Substitutions in a Minibinder Against a Bacterial PLD Phosphodiesterase Domain

The target was a PLD phosphodiesterase domain-containing protein from the candidate phyla of Bacteria.

Target sequence: MFSKSTLYDQDTFYRAFMRDLLHSKDEVIIESPFITEKRMRTLLPIFAKLRSRNVRIVINTRNPNEHDGDYYYQALNAIYELQALGVTVLYTAGHHRKLAILDRKVVYEGSLNILSFNDSCEIMRKIASEKAAKQLCAFIAIDRYARSK

Starting minibinder sequence: MDEELAEFLAEGGYEELADELEAAADSSDEEFEEFWVSVGNDEELESAIADLFDSDEVESFSDEEKADLKDVFFAHAEFYREKYLRRNQ

The predicted pose of the binder on its target:
């Protein structure tokens, strides 16, 4: 039996992800190297809603010190707000992955940054599979770093 | 709120909603103040807003899509209302 997957581009990903994020019940894991104010305006309300329902949220991103100029300050401010909501923020030097794992059942993976907007020609694949989610969690070793809280 | 808001949300997406609500939360306009006092506290207003997402202009969306748009709208409204209230303490 084939695992169902869906392809999105830069025009269709953000709405689809917002809907899946809203329906998350247990855990949201996001890896994305950039965090911008414009994208956070759309996500922080949803993260706040999820946190009020005790959904665990883990974000792995670049340390703000790796950014230059405006991205440095945007990342700092966003991380402060995320942490105030109880989101766990992890840093990986040179990190460039773009993925999300929702409830260990749904995977997003592709070229689109998740915590910033892109209008370039991009691709993002959604896979609804516990097997794929488990494999990806093991590959990125998220349980070694995220389980501390 | 009118049917144009529902059409705008369906066409413009979540970024534009967030921008409008954040701008409203930062504004001292009395019209926005009345909105922030009412949203979350006035069941008639909330029902009227919810009805916009069930209007003929969004009829092509599935019931699940309409519910999701409504949930996104109220999550953003709730969040930016709290921002407005903190700013005005």
């Amino acid at each position: 039996m084939f695992s169902k997957s869906t392809l999105y581009d830069q025009d269709t990903f953000y709405r689809a992800f917002m809907r899946d994020l809203l329906h998350s019940k247990d855990e949201v894991i996001i890896e994305s190297p950039f965090i911008t104010e414009k994208r956070m305006r759309t996500l922080l309300p949803i993260f706040a809603k999820l946190r009020s329902r005790n959904v665990r949220i883990v974000i792995n991103t670049r340390n703000p010190n790796e950014h230059d100029g405006d991205y440095y300050y945007q990342a700092l401010n966003a991380i402060y707000e995320l942490q105030a909501l109880g989101v766990t923020v992890l840093y990986t030097a040179g990190h460039h992955r773009k993925l999300a794992i929702l409830d260990r059942k749904v995977v997003y993976e592709g070229s689109l940054n998740i915590l910033s907007f892109n209008d370039s020609c991009e691709i993002m694949r959604k896979i609804a599979s516990e097997k794929a989610a488990k494999q990806l969690c093991a590959f990125i070793a998220i349980d070694r770093y995220a389980r501390s809280k | 709120m009118d049917e144009e808001l529902a059409e705008f949300l369906a066409e413009g997406g979540y970024e534009e909603l967030a921008d409008e609500l954040e701008a409203a939360a930062d504004s001292s306009d009395e019209e926005f103040e009345e909105f922030w006092v009412s949203v979350g506290n006035d069941e008639e207003l909330e029902s009227a807003i919810a009805d916009l997402f069930d209007s003929d202009e969004v009829e092509s969306f599935s019931d699940e899509e309409k519910a999701d748009l409504k949930d996104v709208f109220f999550a953003h409204a709730e969040f930016y209302r709290e921002k407005y209230l903190r700013r005005n303490q």

All structures and binding changes described here were computed predictions, not laboratory measurements.

1. Carrying His76Phe and Leu85Arg, the modelled complex appeared more stable than that of the starting binder, the first template. In the binder's fifth helix, Phe76 lay against target Thr42, Pro45 and Ile46 as histidine had, but could not keep the hydrogen bond to the Thr42 backbone. Position 85 stayed clear of the target. The binder resettled, giving up some contacts from its Tyr14, Glu15 and Ala18, while its backbone at Ala24, Ala25 and Ser27 formed hydrogen bonds to target Arg41. Neither substitution could be credited alone, and both passed into the new template.

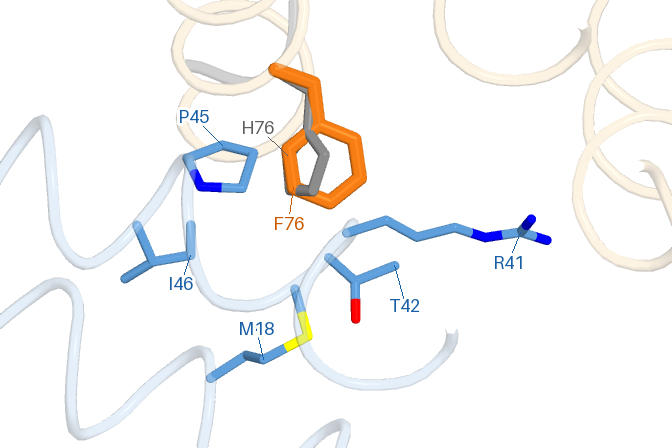
His76Phe beside target Met18, Arg41, Thr42, Pro45 and Ile46, with the old side chain gray, the new one orange and target residues blue. These views use one predicted model apiece and draw its polar contacts as dashes; only those that persist from model to model count as bonds in the text.

2. Given Asp68Glu, the design was expected to fall short of the template in binding. Asp68, in the fifth helix, had rested against target Arg19 and His23, forming a salt bridge with the first and a hydrogen bond with the second. Glutamate kept both bonds but lost the close packing with Arg19, and binder Phe61 and Val72 also lost contacts. The charge was unchanged, so the extra methylene group probably spoiled the fit.

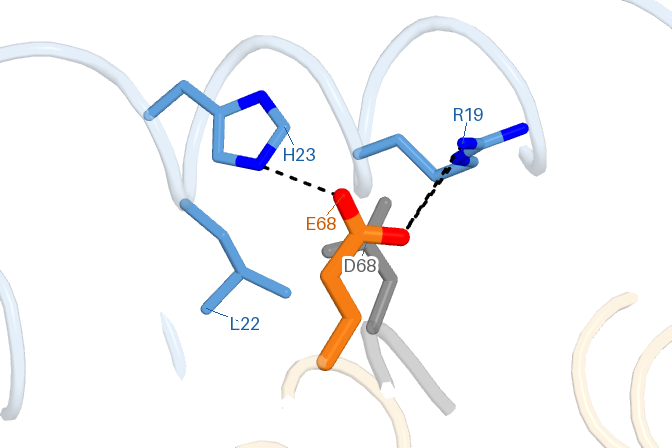
Asp68Glu with target Arg19, Leu22 and His23.

3. The predicted binding call for Gly40Thr, Phe74Leu and Phe79Tyr was a loss. Binder positions 40 and 74 made no lasting target contact before or after. Tyr79, in the fifth helix, still covered target Leu44, Pro45 and Ala48 and added a hydrogen bond to target Glu81. However, the binder moved, exchanging its backbone bonds to target Arg41 for salt bridges from its Asp19 and Glu22. That exchange may have outweighed the new bond.

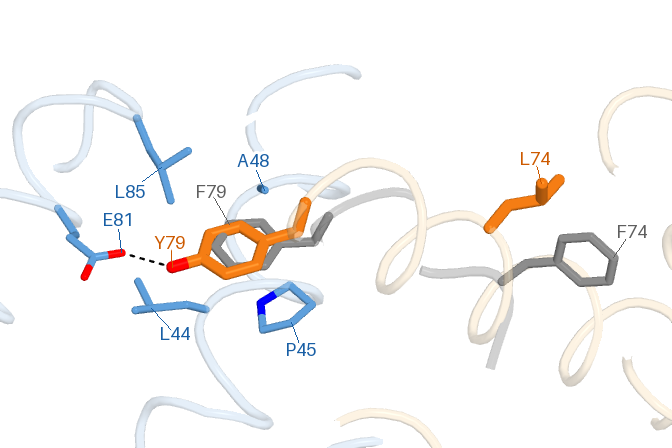
Phe79Tyr and Phe74Leu with target Leu44, Pro45, Ala48, Glu81 and Leu85.

4. With Ala25Arg and Phe79Tyr, predicted binding persisted essentially unchanged, and the template was kept. Arg25, in the second helix, lost alanine's backbone bond to target Arg41 and only brushed target Gln10, Tyr14, Phe117 and Asn118. Tyr79 made the same contacts as phenylalanine. Either ring thus seemed acceptable, which suggested that the loss in design 3 arose from its other substitutions.

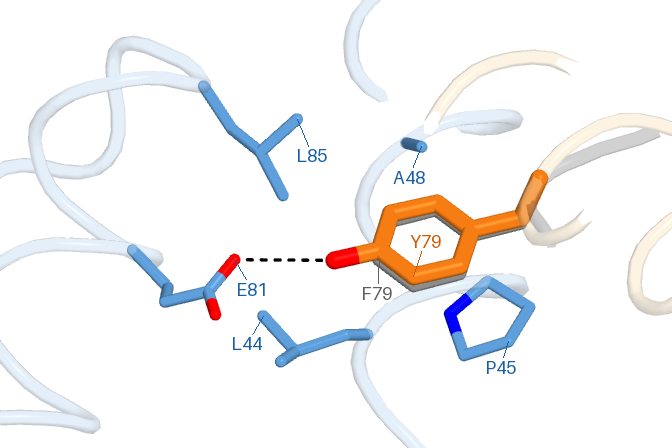
Phe79Tyr with target Leu44, Pro45, Ala48, Glu81 and Leu85.

5. Computed affinity after Phe32Gln, Asp68Glu and Asp71Leu stood below that of the template. Phe32, in the third helix, had leaned against target Arg41, whose flat guanidinium group and aliphatic stem suit an aromatic neighbor; glutamine lost this contact. Glu68 kept the salt bridge to target Arg19 but left His23, while Leu71 touched target Leu22 as aspartate had. The binder shifted and lost its backbone bonds to Arg41. Asp68Glu had been unfavorable alone, so the cost of the other two was uncertain.

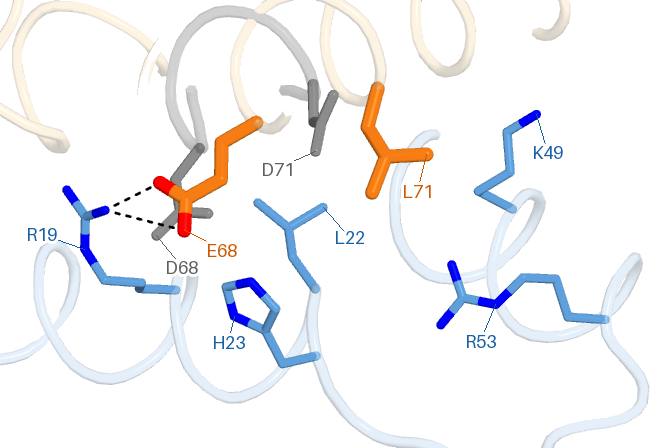
Asp68Glu and Asp71Leu with target Arg19, Leu22, His23, Lys49 and Arg53.

6. Carrying Phe76Leu, Glu78Met and Tyr80Leu, the modelled complex appeared far less stable than the template's. No reliable binding arrangement emerged, so the new contacts could not be read. In the template, the rings of Phe76 and Tyr80 had both met target Pro45, Tyr80 had bonded to the backbone of target Arg41, and Glu78 had paired with target Lys49. Replacing all three with aliphatic side chains presumably stripped too much from the fifth helix.

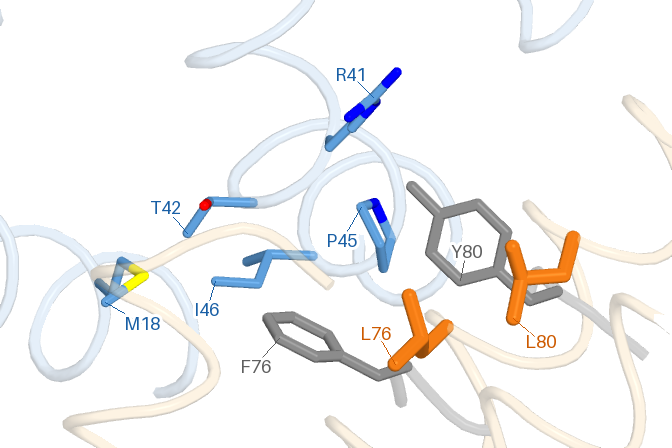
Phe76Leu and Tyr80Leu with target Met18, Arg41, Thr42, Pro45 and Ile46.

7. Given Asp29Ser, Asp54Glu and Val72Met, the design was expected to surpass the template in binding. Asp29, in the third helix, had formed a salt bridge with target Arg41 but sat near the like charge of target Glu37. Neutral serine hydrogen-bonded to both. In the fifth helix, Val72 had touched target Met18 and Ile46, whereas the longer methionine spread across Met18, Arg19 and Leu22. Position 54 stayed outside the interface. Relieved repulsion and fuller packing were both plausible causes, and all three substitutions entered the template.

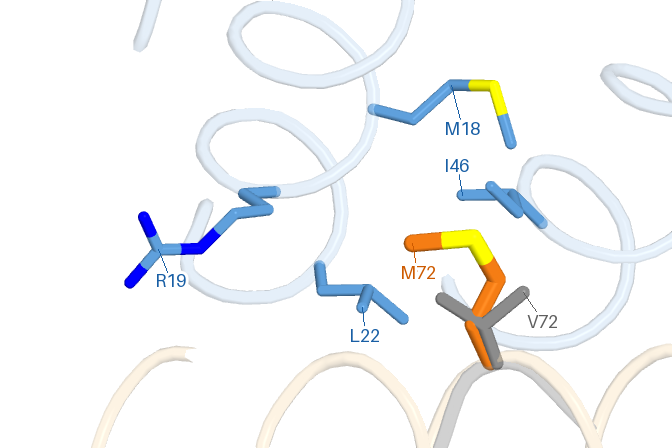
Val72Met with target Met18, Arg19, Leu22 and Ile46.

8. The predicted binding call for Glu65Arg was a loss. Glu65, in the fifth helix, had lain against target Arg19 and formed a salt bridge with it. Arginine made no lasting contact, and binder Phe32 also parted from target Thr42. The charge reversal probably turned an attraction to Arg19 into a repulsion.

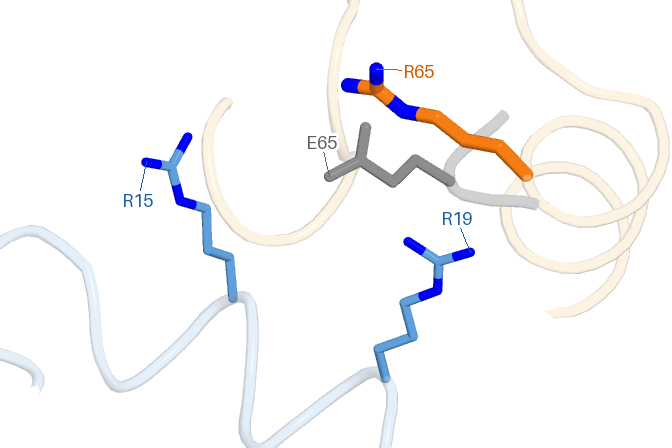
Glu65Arg with target Arg15 and Arg19.

9. With Ser27Lys and Asp68Asn, predicted binding deteriorated sharply. Ser27, in the loop after the second helix, had bonded to target Arg41 through its backbone; lysine merely grazed that residue and brought a like charge near it. Asn68 kept the hydrogen bond to target His23 but, being neutral, lost the salt bridge to Arg19. The binder also moved. Each substitution weakened the hold on a target arginine, and either could have contributed.

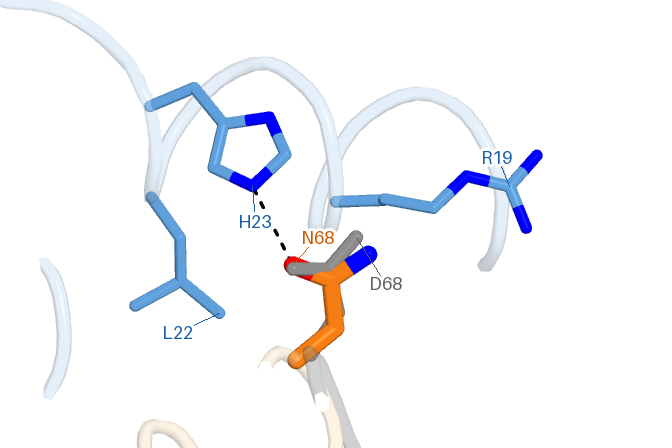
Asp68Asn with target Arg19, Leu22 and His23.

10. Computed affinity after Phe76His stood above that of the template. This restored the starting residue, which touched target Thr42 and Pro45 just as phenylalanine had. The differences lay elsewhere: binder Glu4 reached target Arg15, Met72 reached Ile46 and Ala75 reached Pro45, while Glu65 drew away from Arg19. The smaller ring may have let the helix seat better in this background, and the result cautioned against crediting phenylalanine for design 1. This design became the template.

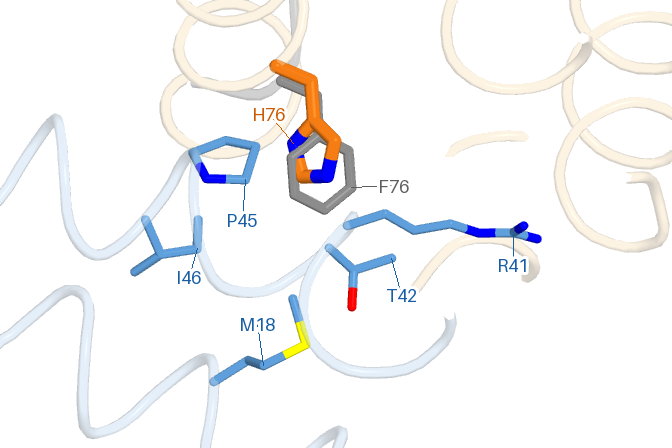
Phe76His with target Met18, Arg41, Thr42, Pro45 and Ile46.

11. Carrying Asp71Glu, the modelled complex appeared far less stable than the template's. In the fifth helix, glutamate kept aspartate's contact with target Leu22 and added a salt bridge to target Arg53. Binder Glu65 also regained target Arg19, although Glu4 lost its packing with target Arg15. These contacts did not explain so large a decline; an added salt bridge was no guarantee of a better prediction.

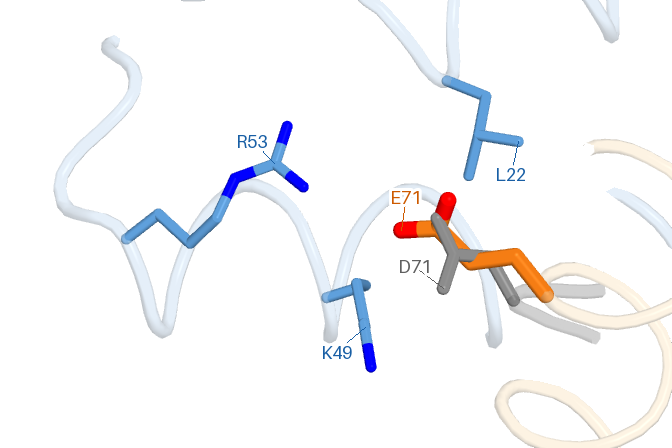
Asp71Glu with target Leu22, Lys49 and Arg53.

12. Given Ala25Leu and Asp71Glu, the design was expected to fall far short of the template in binding. Leu25 preserved the backbone bond to target Arg41 and added contact with Thr42. Glu71 again paired with target Arg53, and binder Glu4 again lost its packing with target Arg15. Since Asp71Glu alone had done similar harm, it was the likely cause, and leucine did not compensate.

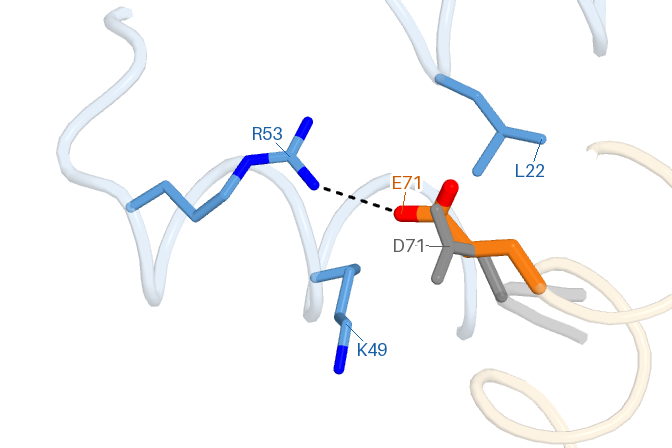
Asp71Glu, in the design also carrying Ala25Leu, with target Leu22, Lys49 and Arg53.

13. The predicted binding call for Ser28Trp was a large loss. Ser28, in the loop, had only grazed target Arg41, and tryptophan found no lasting contact. The binder shifted, breaking the bonds from its Ser27 backbone to target Arg41 and from its Ser29 to target Glu37. The bulky ring probably disturbed the loop that positioned these neighbors.

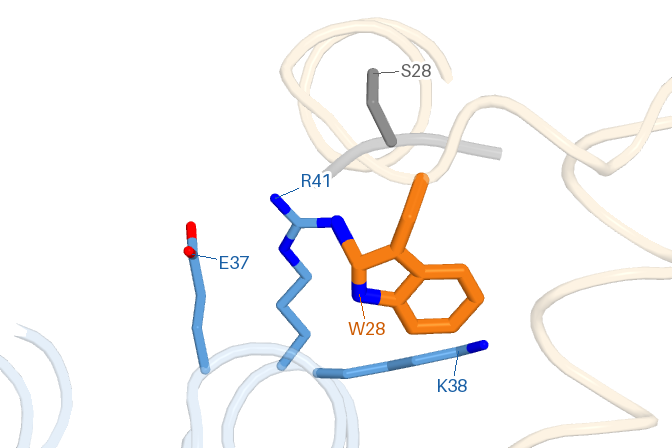
Ser28Trp with target Glu37, Lys38 and Arg41.

14. With Ala24Leu and Asp68Leu, predicted binding deteriorated steeply. Position 24, in the second helix, went from a glancing contact with target Arg41 to a backbone hydrogen bond. Leu68 nestled against target Arg19 and Leu22 but could form neither the salt bridge to Arg19 nor the hydrogen bond to His23. Nonpolar contact seemed a poor replacement for these bonds, although the substitutions were not separated.

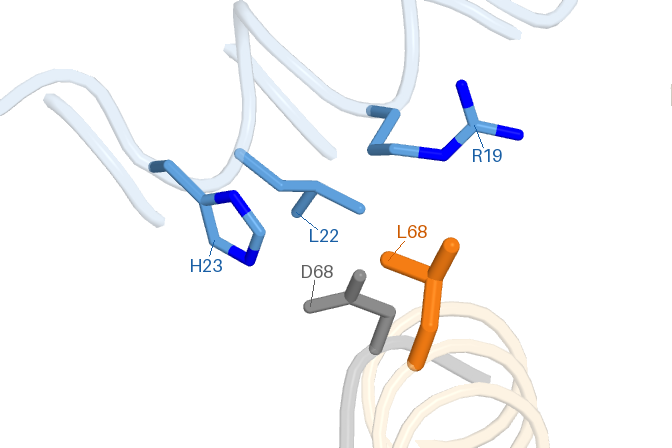
Asp68Leu with target Arg19, Leu22 and His23.

15. Computed affinity after Asp68Glu and Ala75Asn stood far below that of the template. Ala75, in the fifth helix, had sat against target Pro45, and the larger, polar asparagine lost that contact. The binder moved, and Glu68 abandoned target Arg19 and His23 for Arg53. Binder Ser29, Phe32 and Tyr80 also lost contacts. The decline exceeded that in design 2, suggesting that Asn75 added to the damage, though the templates differed.

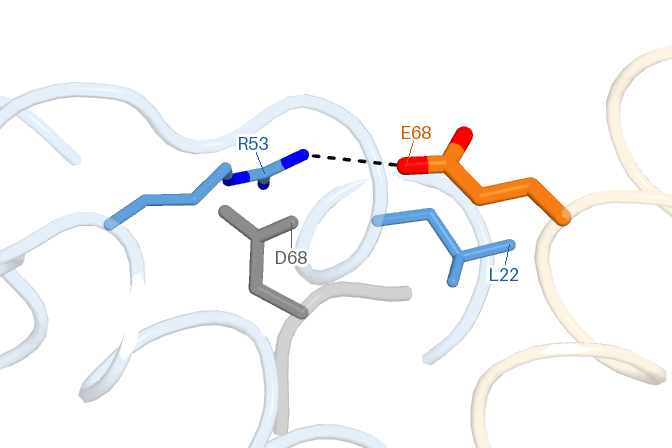
Asp68Glu with target Leu22 and Arg53, the old binder overlaid on the new pose.

16. Carrying Ala25Leu and Tyr84Asp, the modelled complex appeared about as stable as that of the template, which was kept. Leu25 made the same backbone bond to target Arg41 as alanine, an interaction that requires no particular side chain. Position 84, in the fifth helix, lay outside the interface with either residue. The result further implicated Glu71 in design 12.

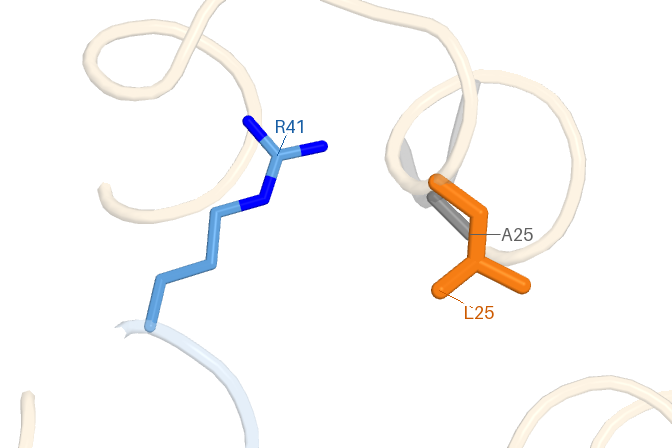
Ala25Leu with target Arg41.

17. Given Ser27Thr, His76Leu and Lys83Leu, the design was expected to fall far short of the template in binding. Thr27 retained the backbone bond to target Arg41. In the fifth helix, Leu76 kept target Pro45 but lost Thr42, and Leu83 gave up lysine's salt bridge to target Glu81. The binder shifted, and its Ala25 lost the bond to Arg41. As in design 6, leucine at 76 accompanied a large decline, but it was never tested alone.

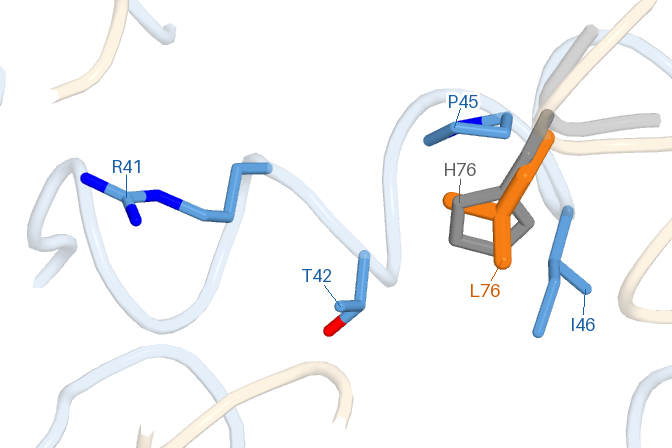
His76Leu with target Arg41, Thr42, Pro45 and Ile46.

18. The predicted binding call for Phe32Leu and Asp68Lys was a large loss. Leu32 still touched target Arg41 but no longer Thr42, and binder Ser29 lost its bonds to target Glu37 and Arg41. Lys68 kept only a packing contact with target His23 and put a positive charge where Arg19 had found an acidic partner. Both substitutions plausibly contributed, and new salt bridges elsewhere did not offset them.

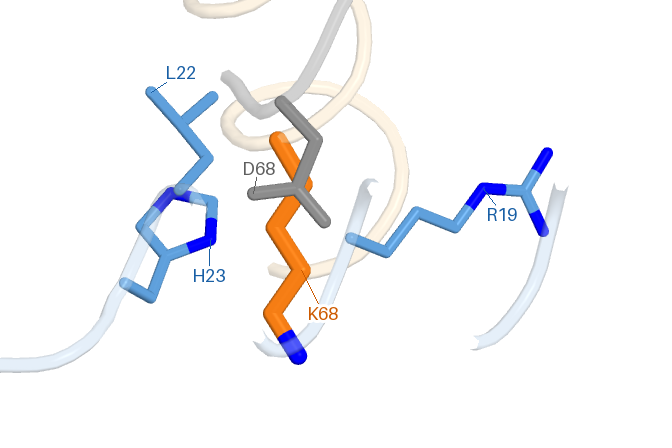
Asp68Lys with target Arg19, Leu22 and His23.

19. With Ala25Leu, Ser27Asn and Glu65Ile, predicted binding deteriorated greatly. Leu25 kept its backbone bond and lay against target Lys38 and Arg41. Asn27 lost the loop's bond to Arg41, and binder Ser29 lost its bond to target Glu37. Ile65 only skimmed target Arg19, although Glu65 had no lasting contact in this template either. Since Leu25 had been tolerated, the disturbed loop or the removed negative charge was the likelier cause.

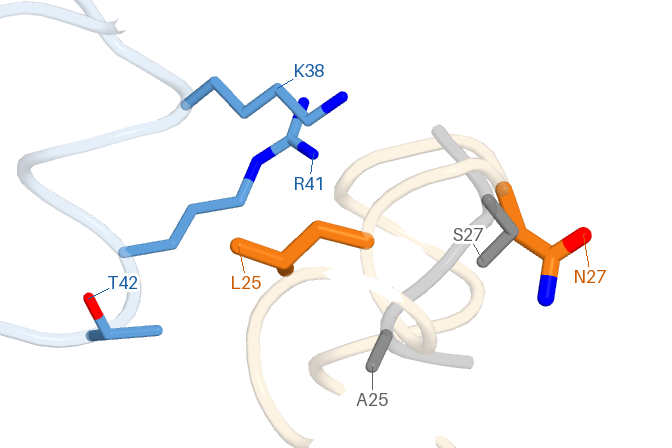
Ala25Leu and Ser27Asn with target Lys38, Arg41 and Thr42.

The best design overall was design 10, which differed from the start by Asp29Ser, Asp54Glu, Val72Met and Leu85Arg. It was predicted to bind far better than the starting binder, and its interface was modelled with confidence.

Final minibinder sequence: MDEELAEFLAEGGYEELADELEAAADSSSEEFEEFWVSVGNDEELESAIADLFESDEVESFSDEEKADLKDMFFAHAEFYREKYRRRNQ

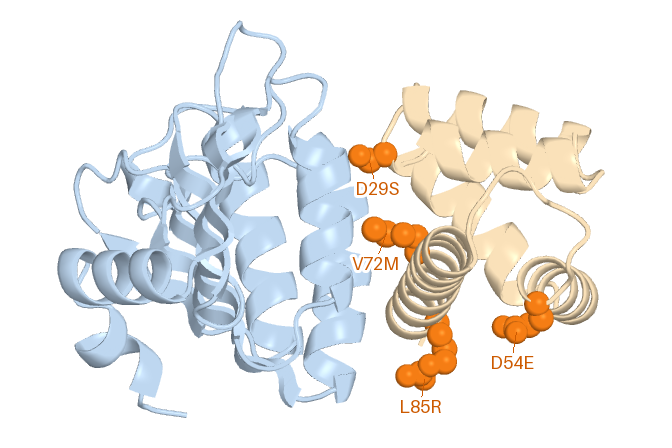
The whole final complex, with the target pale blue, the binder pale orange and the side chains that differ from the start as orange spheres.

Against this target, the predictions favored a fifth helix that covered a largely nonpolar helical surface. They favored methionine at binder position 72 across target Met18, Leu22 and Ile46, a small alanine at 75 against Pro45, and rings at 76, 79 and 80 around Pro45. Histidine was preferred at 76, phenylalanine or tyrosine served at 79, and Tyr80 also bonded to the target backbone. Several of these preferences rested on combined substitutions.

Around that surface, the predictions favored short aspartates at binder position 68, facing target Arg19 and His23, and at 71, beside target Leu22. Binder Glu4 paired with target Arg15 and Arg19, and Lys83 with target Glu81. Target Arg41 was held by the binder's backbone at 25 and 27, by Phe32, and by a neutral Ser29 that also bonded to target Glu37.

The predictions disfavored lengthening either aspartate, removing the charge at 68, placing positive residues near target Arg19, putting bulky side chains in the loop at 27 and 28, and replacing the interface rings with leucine.